Student: Which sequences are we working with?

Tutor: The target is a putative epsilon-class glutathione S-transferase from the Colorado potato beetle, *Leptinotarsa decemlineata*, perhaps one domain of it.

Target sequence: MAPKLYWILASPPARAVVLCAKQLGIELDLIEVDLLNKEQFKPEFLKMNPLHTVPVLDDDGFIVSDSHAIMTYLVSNYRKGSSLYPEDVKQRSLVDQRLYFDSGTLFANHIRVCIPILYKGAKTISPDLLTALTEAYGVLEEYLQNSNYVAGDDLTIADFSIWTTITNSSAYLPAEEDKYPHIASWLKRMEETPNNDLNKSGGDFIRNVFKSILS

Starting binder, 65 residues: MSLEEFKNLKNFVAAFFAIAGDGYNPPPGMTKEEIEAAKKRAKKTLKKVYREYYGVPESVLKALD

Here is the predicted structure of the unmutated complex.
């Protein structure tokens, strides 16, 4: 049976897993979670993931959460040897580091911008929060100055992780090409991967939401 | 978008909050009243987005009520 993925399209980490699976040619049984009916707090979901977050993978009773762990599992278990998660220790260490840059810096700052707006009714973004995210864009630009993809010259799971994060954050903080030419070139390369229309559709929705809220 | 497709988007308010990240997890310290106000603002915003950018008719948008 195809592995089950519990997900929501608007979530960058959940979307990254789906895009990665499409690149690998892995079919997933996608199960959209009803977060407003608190499905993630029901006993059966909490047994799978006590953090009550998406994404969650169920591969024939093997349960794993966190998009980075899910993507490394999918490559290692279904497409061992794929350059999306290289086996060479040095190359893999760079991929892993870029994944942690996303979760700890880029994605973390995106969340900090979003919370006041989405939960607390803010209509403007704090300059300090924009400064922190702008600095993270600068780090990403530097990574891409030295290679075609975020962790080297080959596409990896780190590219999908960062691509979905920046797709969401670009809705309110565009990575302008004259300021970030290497991010711009990289985004064009990512748009050539399978299922780019999924990421574009999510990005368009998110931009329209921020257009409606921010003054 | 057809009415059937729109009704199948029952999770679209949850999708609003998922923009931030990993799902719907209100920040610590929000009261029930604040959370309900946030949901109402989200619904109002999404109605506006679907009307203005996706051309969804008002008769279909009433399904969000």
């Amino acid at each position: 049976m195809a592995p089950k993925l519990y997900w929501i399209l608007a979530s960058p980490p959940a979307r990254a897993v789906v895009l990665c699976a499409k690149q690998l040619g892995i079919e997933l049984d996608l199960i959209e979670v009803d977060l407003l009916n608190k499905e993630q707090f029901k006993p059966e979901f909490l047994k799978m993931n006590p953090l009550h977050t998406v994404p969650v993978l169920d591969d024939d009773g093997f349960i794993v959460s966190d998009s980075h762990a899910i993507m490394t599992y999918l490559v290692s278990n279904y497409r061992k040897g794929s350059s999306l998660y290289p086996e060479d220790v040095k190359q893999r260490s760079l991929v892993d580091q870029r994944l942690y840059f996303d979760s700890g810096t880029l994605f973390a700052n995106h969340i900090r911008v979003c919370i006041p707006i989405l939960y607390k009714g803010a209509k403007t973004i704090s300059p300090d929060l924009l400064t922190a995210l702008t600095e993270a864009y600068g780090v990403l630009e530097e990574y891409l100055q030295n290679s075609n993809y975020v962790a080297g010259d080959d596409l990896t799971i780190a590219d999908f992780s960062i691509w979905t994060t920046i797709t969401n954050s670009s809705a309110y903080l565009p990575a302008e090409e004259d300021k970030y030419p290497h991010i711009a070139s990289w985004l064009k390369r990512m748009e050539e991967t399978p299922n780019n229309d999924l990421n574009k559709s999510g990005g368009d929705f998110i931009r329209n939401v921020f257009k409606s809220i921010l003054s | 978008m057809s009415l059937e497709e729109f009704k199948n988007l029952k999770n679209f308010v949850a999708a609003f909050f998922a923009i931030a990240g990993d799902g719907y997890n209100p920040p610590p310290g929000m009261t029930k009243e604040e959370i309900e106000a946030a949901k109402k603002r989200a619904k109002k915003t999404l109605k506006k987005v679907y009307r203005e950018y996706y051309g969804v008719p008002e008769s279909v948008l009433k399904a969000l009520d």

Student: Where does the binder sit?

Tutor: Mostly through its helices 2 and 3. They face target loop residues I8-S11, L35/L36 and H52-V54, the 107-119 helix, and the C-terminal stretch 204-213. Both structures and outcomes are computed, not measured: each effect comes from comparing the interface scores a structure-prediction model gives before and after a change.

Student: The first candidate is F16L/K48R/Y53R. Binder F16 packs on target L118, V209 and I213, Y53 on target N208 and K211, and K48 sits near target S212.

Tutor: It is strongly disfavored by the calculation, so the start remains the current lead. The model no longer places the binder with confidence, so there are no new contacts to read. One likely problem is charge, since R53 would bring a positive group toward target K211. The mutations aren't separated, though.

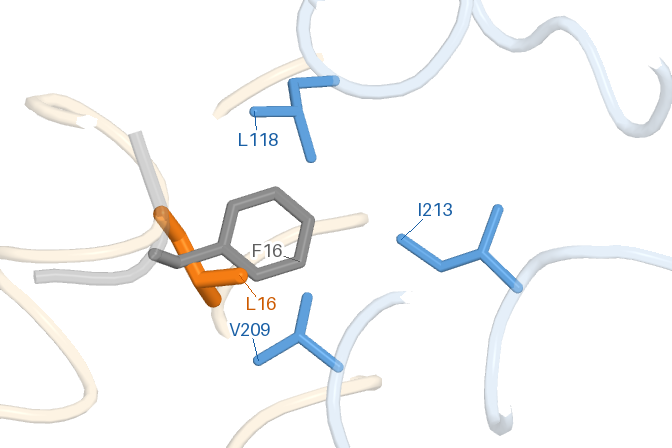
Binder F16L, old side chain gray and new one orange, with target L118, V209 and I213 in blue. In every panel, a dashed line is a polar contact in that particular model; the text goes by what most predictions agree on, which may be fewer bonds.

Student: What about A15F/A18S, both on helix 2?

Tutor: This one underperforms the current lead by a wide margin in silico. F15 packs on target I8 and A10, which A15 only grazed, but S18 gives up A18's packing on target A10 and S11. The whole pose shifts, and binder I19 loses its backbone H-bonds to target H110 and N168. Phenylalanine's bulk may be what displaces the helix.

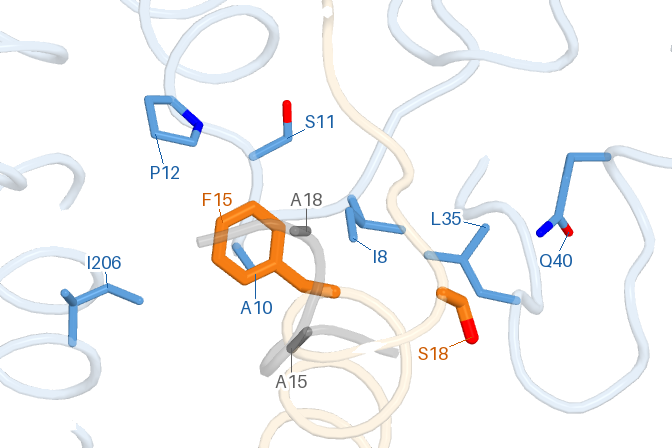
Binder A15F and A18S near target I8, A10, S11, P12, L35, Q40 and I206.

Student: Next, V13Y/A20E/Y54D. In the lead, V13 packs on target L36, A20 on target C114, and Y54 H-bonds to target N208.

Tutor: The trio is predicted to be highly deleterious, again without a trustworthy pose. E20 probably hurts, because it puts a larger, charged side chain where a small nonpolar one met C114. The lead is unchanged.

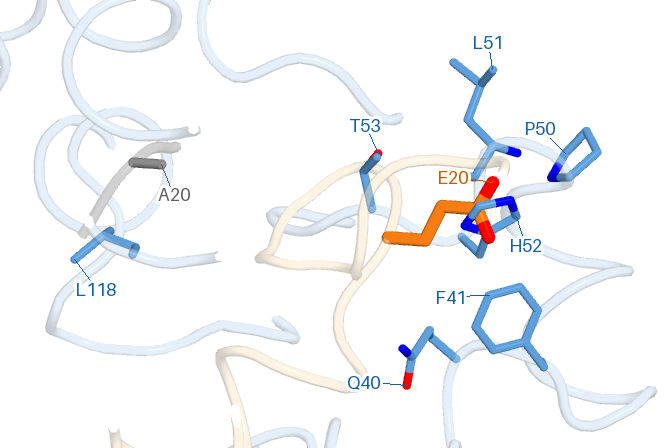
Binder A20E, laid onto the earlier design's pose, with target Q40, F41, P50, L51, H52, T53 and L118.

Student: Now A15Q/K39E/T45I, with 39 and 45 on helix 3.

Tutor: It outperforms the lead in silico and replaces it. Q15 packs on target I8 and F205, and its side chain H-bonds to target E32 and the backbone of A10. E39 lies near target K38, while I45 keeps T45's contact with target I213. Glutamine's ability to H-bond beside polar groups may help, but the credit belongs to the set.

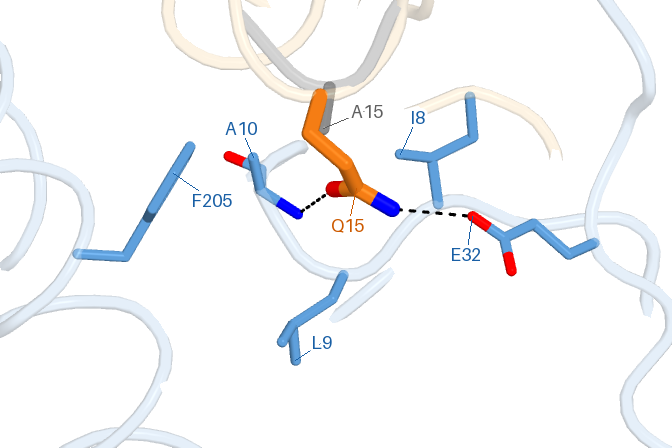
Binder A15Q with target I8, L9, A10, E32 and F205.

Student: On that lead, try Q15I/L46M/V60A. L46 packs on target F205, and V60 has no steady target contact.

Tutor: The calculation calls this neutral, so the lead stays. I15 loses Q15's H-bonds but still packs on target I8 and F205, and M46 still meets F205. Retained nonpolar packing may offset the lost H-bonds.

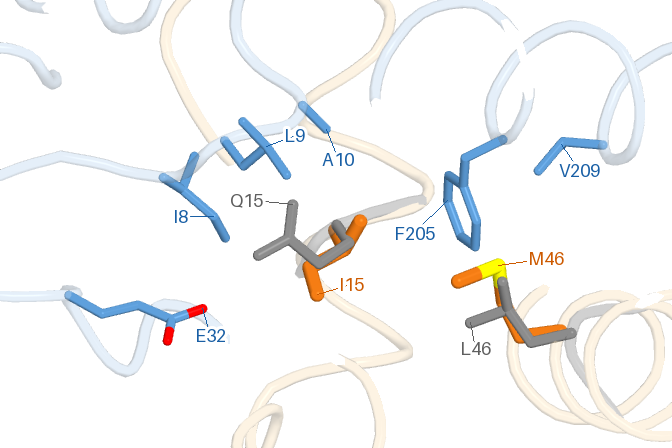
Binder Q15I and L46M with target I8, L9, A10, E32, F205 and V209.

Student: And F12P/L46M, with Q15 kept?

Tutor: This pair is predicted to be beneficial and becomes the current lead. Neither F12 nor P12 touches the target steadily, while M46 packs on target V209 as well as F205. Nearby, binder K10 now packs on target E32 and D34, a sensible match of opposite charges. Which mutation matters more isn't resolved.

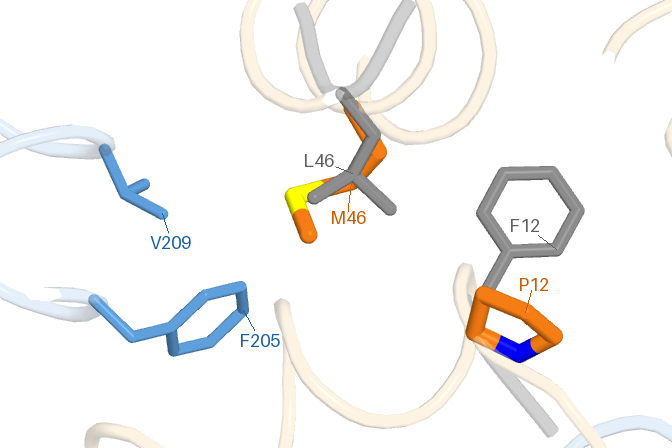
Binder L46M and F12P with target F205 and V209.

Student: Then V13K/A20L, two helix 2 positions again.

Tutor: It is disfavored by the calculation, and the lead holds. L20 reaches more of the target (I111, C114, I115, L118 and Y119), but the backbone H-bond from residue 20 to target H110 disappears. K13 barely meets target L36, perhaps because a charged side chain suits a leucine poorly. More contact does not guarantee a better prediction.

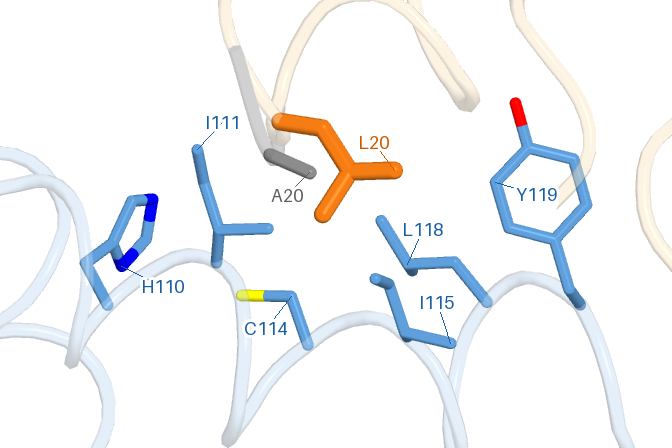
Binder A20L with target H110, I111, C114, I115, L118 and Y119.

Student: How about A14L/Y54R? A14 packs on target L36; Y54 packs on target F205 and H-bonds to N208 and the backbone of F205.

Tutor: That candidate underperforms in silico, so nothing is carried forward. L14 adds packing on target I8, D34 and L35, but R54 has no steady contact. Losing tyrosine's mix of aromatic ring and polar group is a plausible cost.

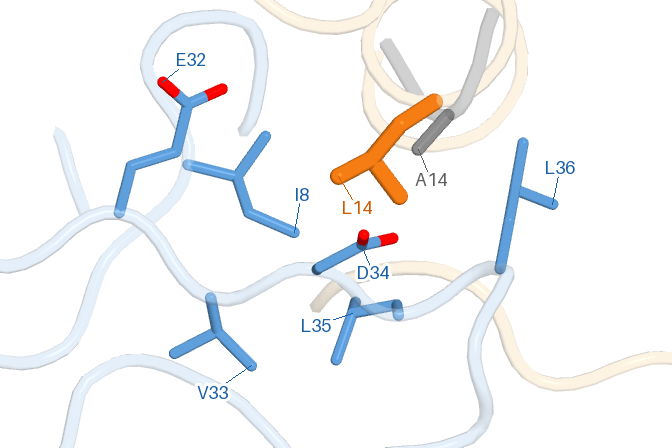
Binder A14L with target I8, E32, V33, D34, L35 and L36.

Student: Next is Q15I/S59E/V60A, with 59 and 60 on helix 4.

Tutor: The combination is favored by the calculation and becomes the new lead. I15 packs on target F205 but gives up Q15's contact with I8 and its H-bond to the backbone of A10. Residues 59 and 60 touch nothing steadily before or after. Binder I19 gains packing on target L118 and F205, yet the contacts don't clearly explain the gain.

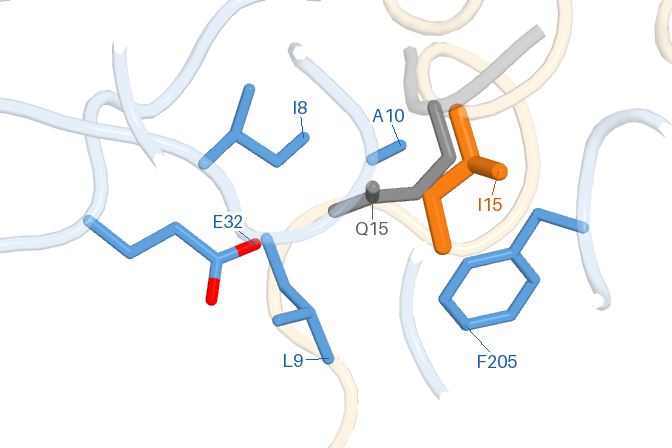
Binder Q15I with target I8, L9, A10, E32 and F205.

Student: Consider F16L/G21A/N25Q. Loop residue N25 H-bonds to target H52, through both its side chain and its backbone.

Tutor: It is predicted to be strongly deleterious, so the lead stands. L16 keeps target L118 but loses V209 and I213, as expected of a smaller side chain. Q25 still packs on H52 without those H-bonds, while A21 keeps G21's backbone H-bond to target S11.

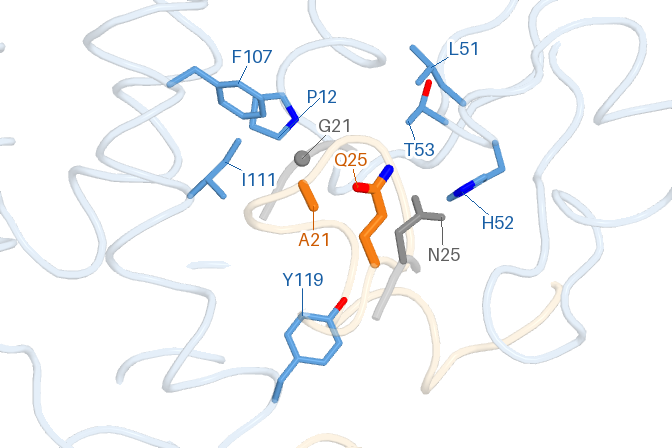
Binder N25Q and G21A with target P12, L51, H52, T53, F107, I111 and Y119.

Student: What happens with F17I/G21N/Y53H? F17 packs on target L118 and Y119.

Tutor: The lead outperforms it in silico. I17 turns to target L36 instead, N21 H-bonds to target S11 and packs on P13 and F107, and H53 swaps contact with target K211 for an H-bond to N208. Replacing an aromatic ring with a smaller side chain at 17 may weaken the packing, though the three mutations are tangled together.

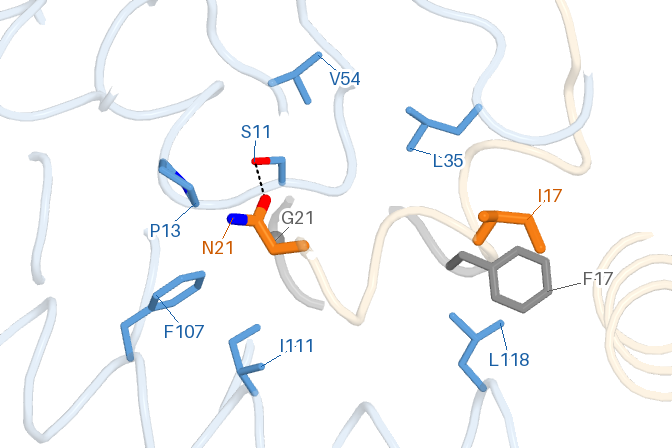
Binder G21N and F17I with target S11, P13, L35, V54, F107, I111 and L118.

Student: Now I15E/F16W/E39D. E39 packs on target L36 and forms a salt bridge with K38.

Tutor: The calculation strongly disfavors it, and the lead is kept. W16 adds target I117 and an H-bond to the backbone of L118, and D39 preserves both of E39's contacts. E15 is the visible concern: it H-bonds to the backbone of target A10 but sits close to E32, where like charges should repel.

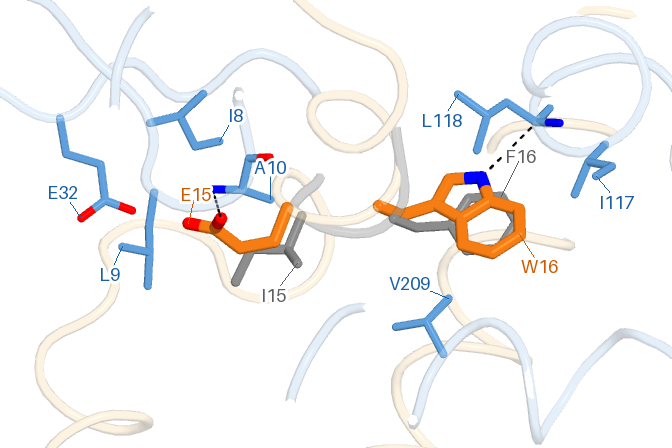
Binder F16W and I15E with target I8, L9, A10, E32, I117, L118 and V209.

Student: And I15F/I19D/R41H? I19 packs on target L118, F205, I206, V209 and F210, while R41 H-bonds to the backbone of target I117.

Tutor: This is predicted to be highly deleterious; the lead doesn't move. D19 H-bonds to target H110 and N168 but packs only on I206, and H41 loses R41's H-bond. A charged aspartate is probably a poor fit for such a nonpolar patch.

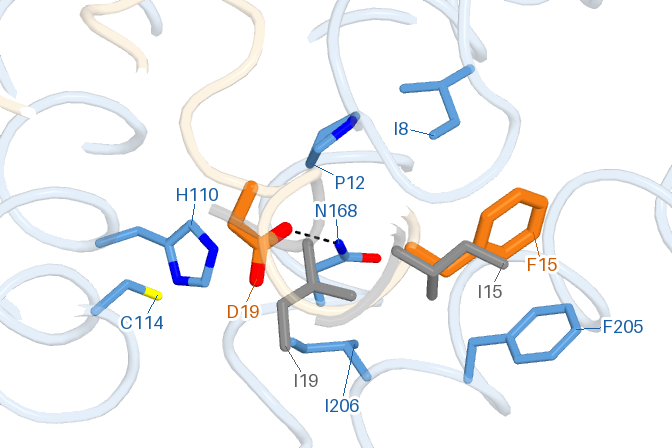
Binder I19D and I15F with target I8, P12, H110, C114, N168, F205 and I206.

Student: A gentler change at 19, then: I19L/P27H/E39Q.

Tutor: It underperforms in silico, so the lead remains. L19 keeps the backbone H-bonds and loses only target F210, and H27 still packs on target Y119. Q39 stays on L36 but, being uncharged, cannot keep the salt bridge with target K38, which may contribute.

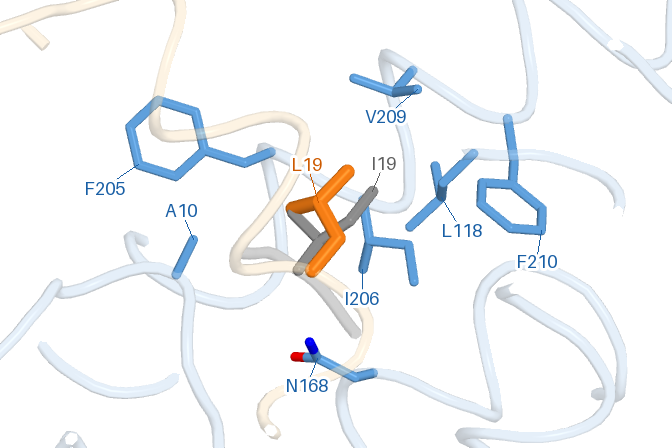
Binder I19L with target A10, L118, N168, F205, I206, V209 and F210.

Student: Try A14N/G21D/Y53W.

Tutor: It falls far behind the lead in the calculation, and none of it is kept. N14 H-bonds to the backbone of target V33, L35 and L36 but loses A14's packing on the two leucines, a likely cost of polarity there. D21 trades the backbone H-bond to S11 for contact with target Y119, while W53 keeps N208 and K211.

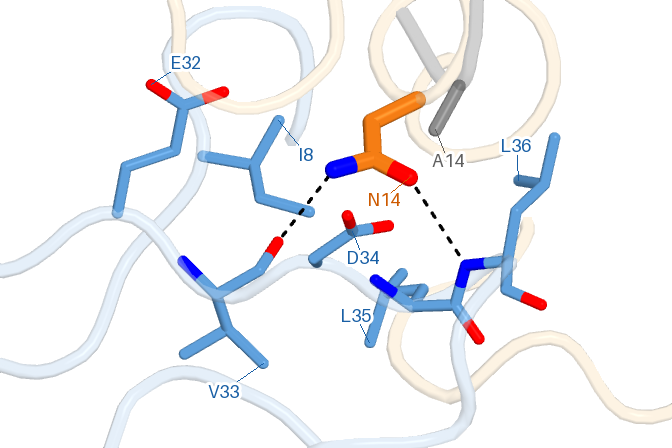
Binder A14N with target I8, E32, V33, D34, L35 and L36.

Student: What of G21A/N25L/Y54W?

Tutor: It is heavily disfavored by the calculation, leaving the lead in place. A21 keeps the H-bond to S11. L25 loses every contact with target H52, which fits a side chain that cannot H-bond, and W54 leaves target F205 and N208 for D204.

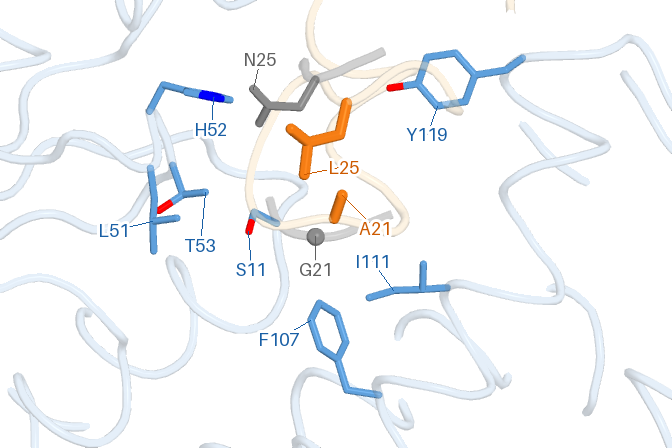
Binder N25L and G21A with target S11, L51, H52, T53, F107, I111 and Y119.

Student: And K10M/R41W/Y54T? K10 H-bonds to the backbone of target E32 and packs on E32 and D34.

Tutor: It is predicted to be severely deleterious, with no reliable placement, so the lead survives. Uncharged M10 would give up the attraction to acidic E32 and D34, a reasonable suspect among three.

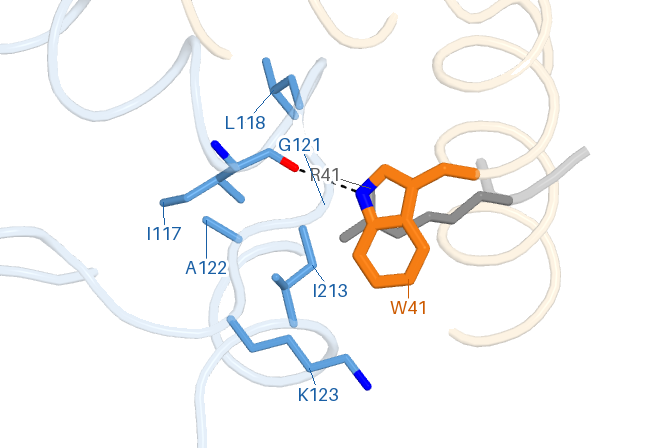
Binder R41W with target I117, L118, G121, A122, K123 and I213.

Student: So which design finishes on top?

Tutor: The one that has led since Q15I/S59E/V60A. Relative to the start it carries F12P/A15I/K39E/T45I/L46M/S59E/V60A, and it far outperforms the start in silico.

Final design: MSLEEFKNLKNPVAIFFAIAGDGYNPPPGMTKEEIEAAEKRAKKIMKKVYREYYGVPEEALKALD

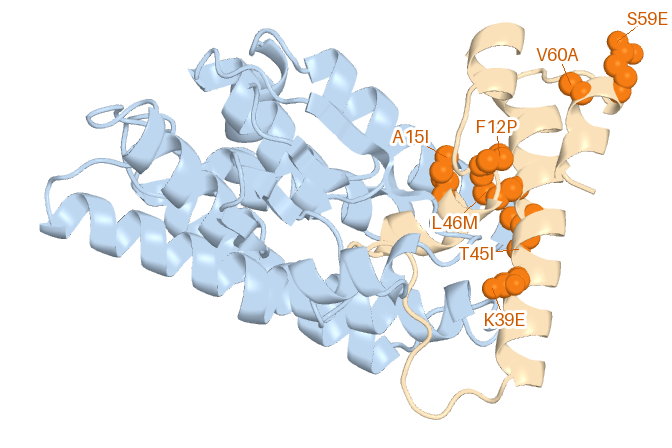
The whole final complex, target pale blue and binder pale orange, with side chains that differ from the start as orange spheres.

Student: What does this target want from a binder?

Tutor: The predictions favor a nonpolar core on helix 2. Phenylalanine at 16 and 17 and isoleucine at 19 cover target L118, Y119 and the 205-210 stretch, with I19's backbone also H-bonding to H110 and N168. Small residues suit 14 and 20, and V13 suits L36. Position 15 accepts glutamine or isoleucine, but candidates with phenylalanine or glutamate there do poorly.

Around that core, specific polar groups seem to matter: N25 for H52, R41 for the backbone of I117, K10 for E32 and D34, and E39 for K38. Tyrosine looks best at 53 and 54, where every replacement tried sits in a losing candidate. G21 is likewise best left alone.

Avoid charge inside the nonpolar patch, acids near E32, and extra bulk on helix 2 that buys contacts at the expense of the pose. Most mutations were tested in groups, so these are leanings rather than proven single effects, and whether any design really binds is unknown.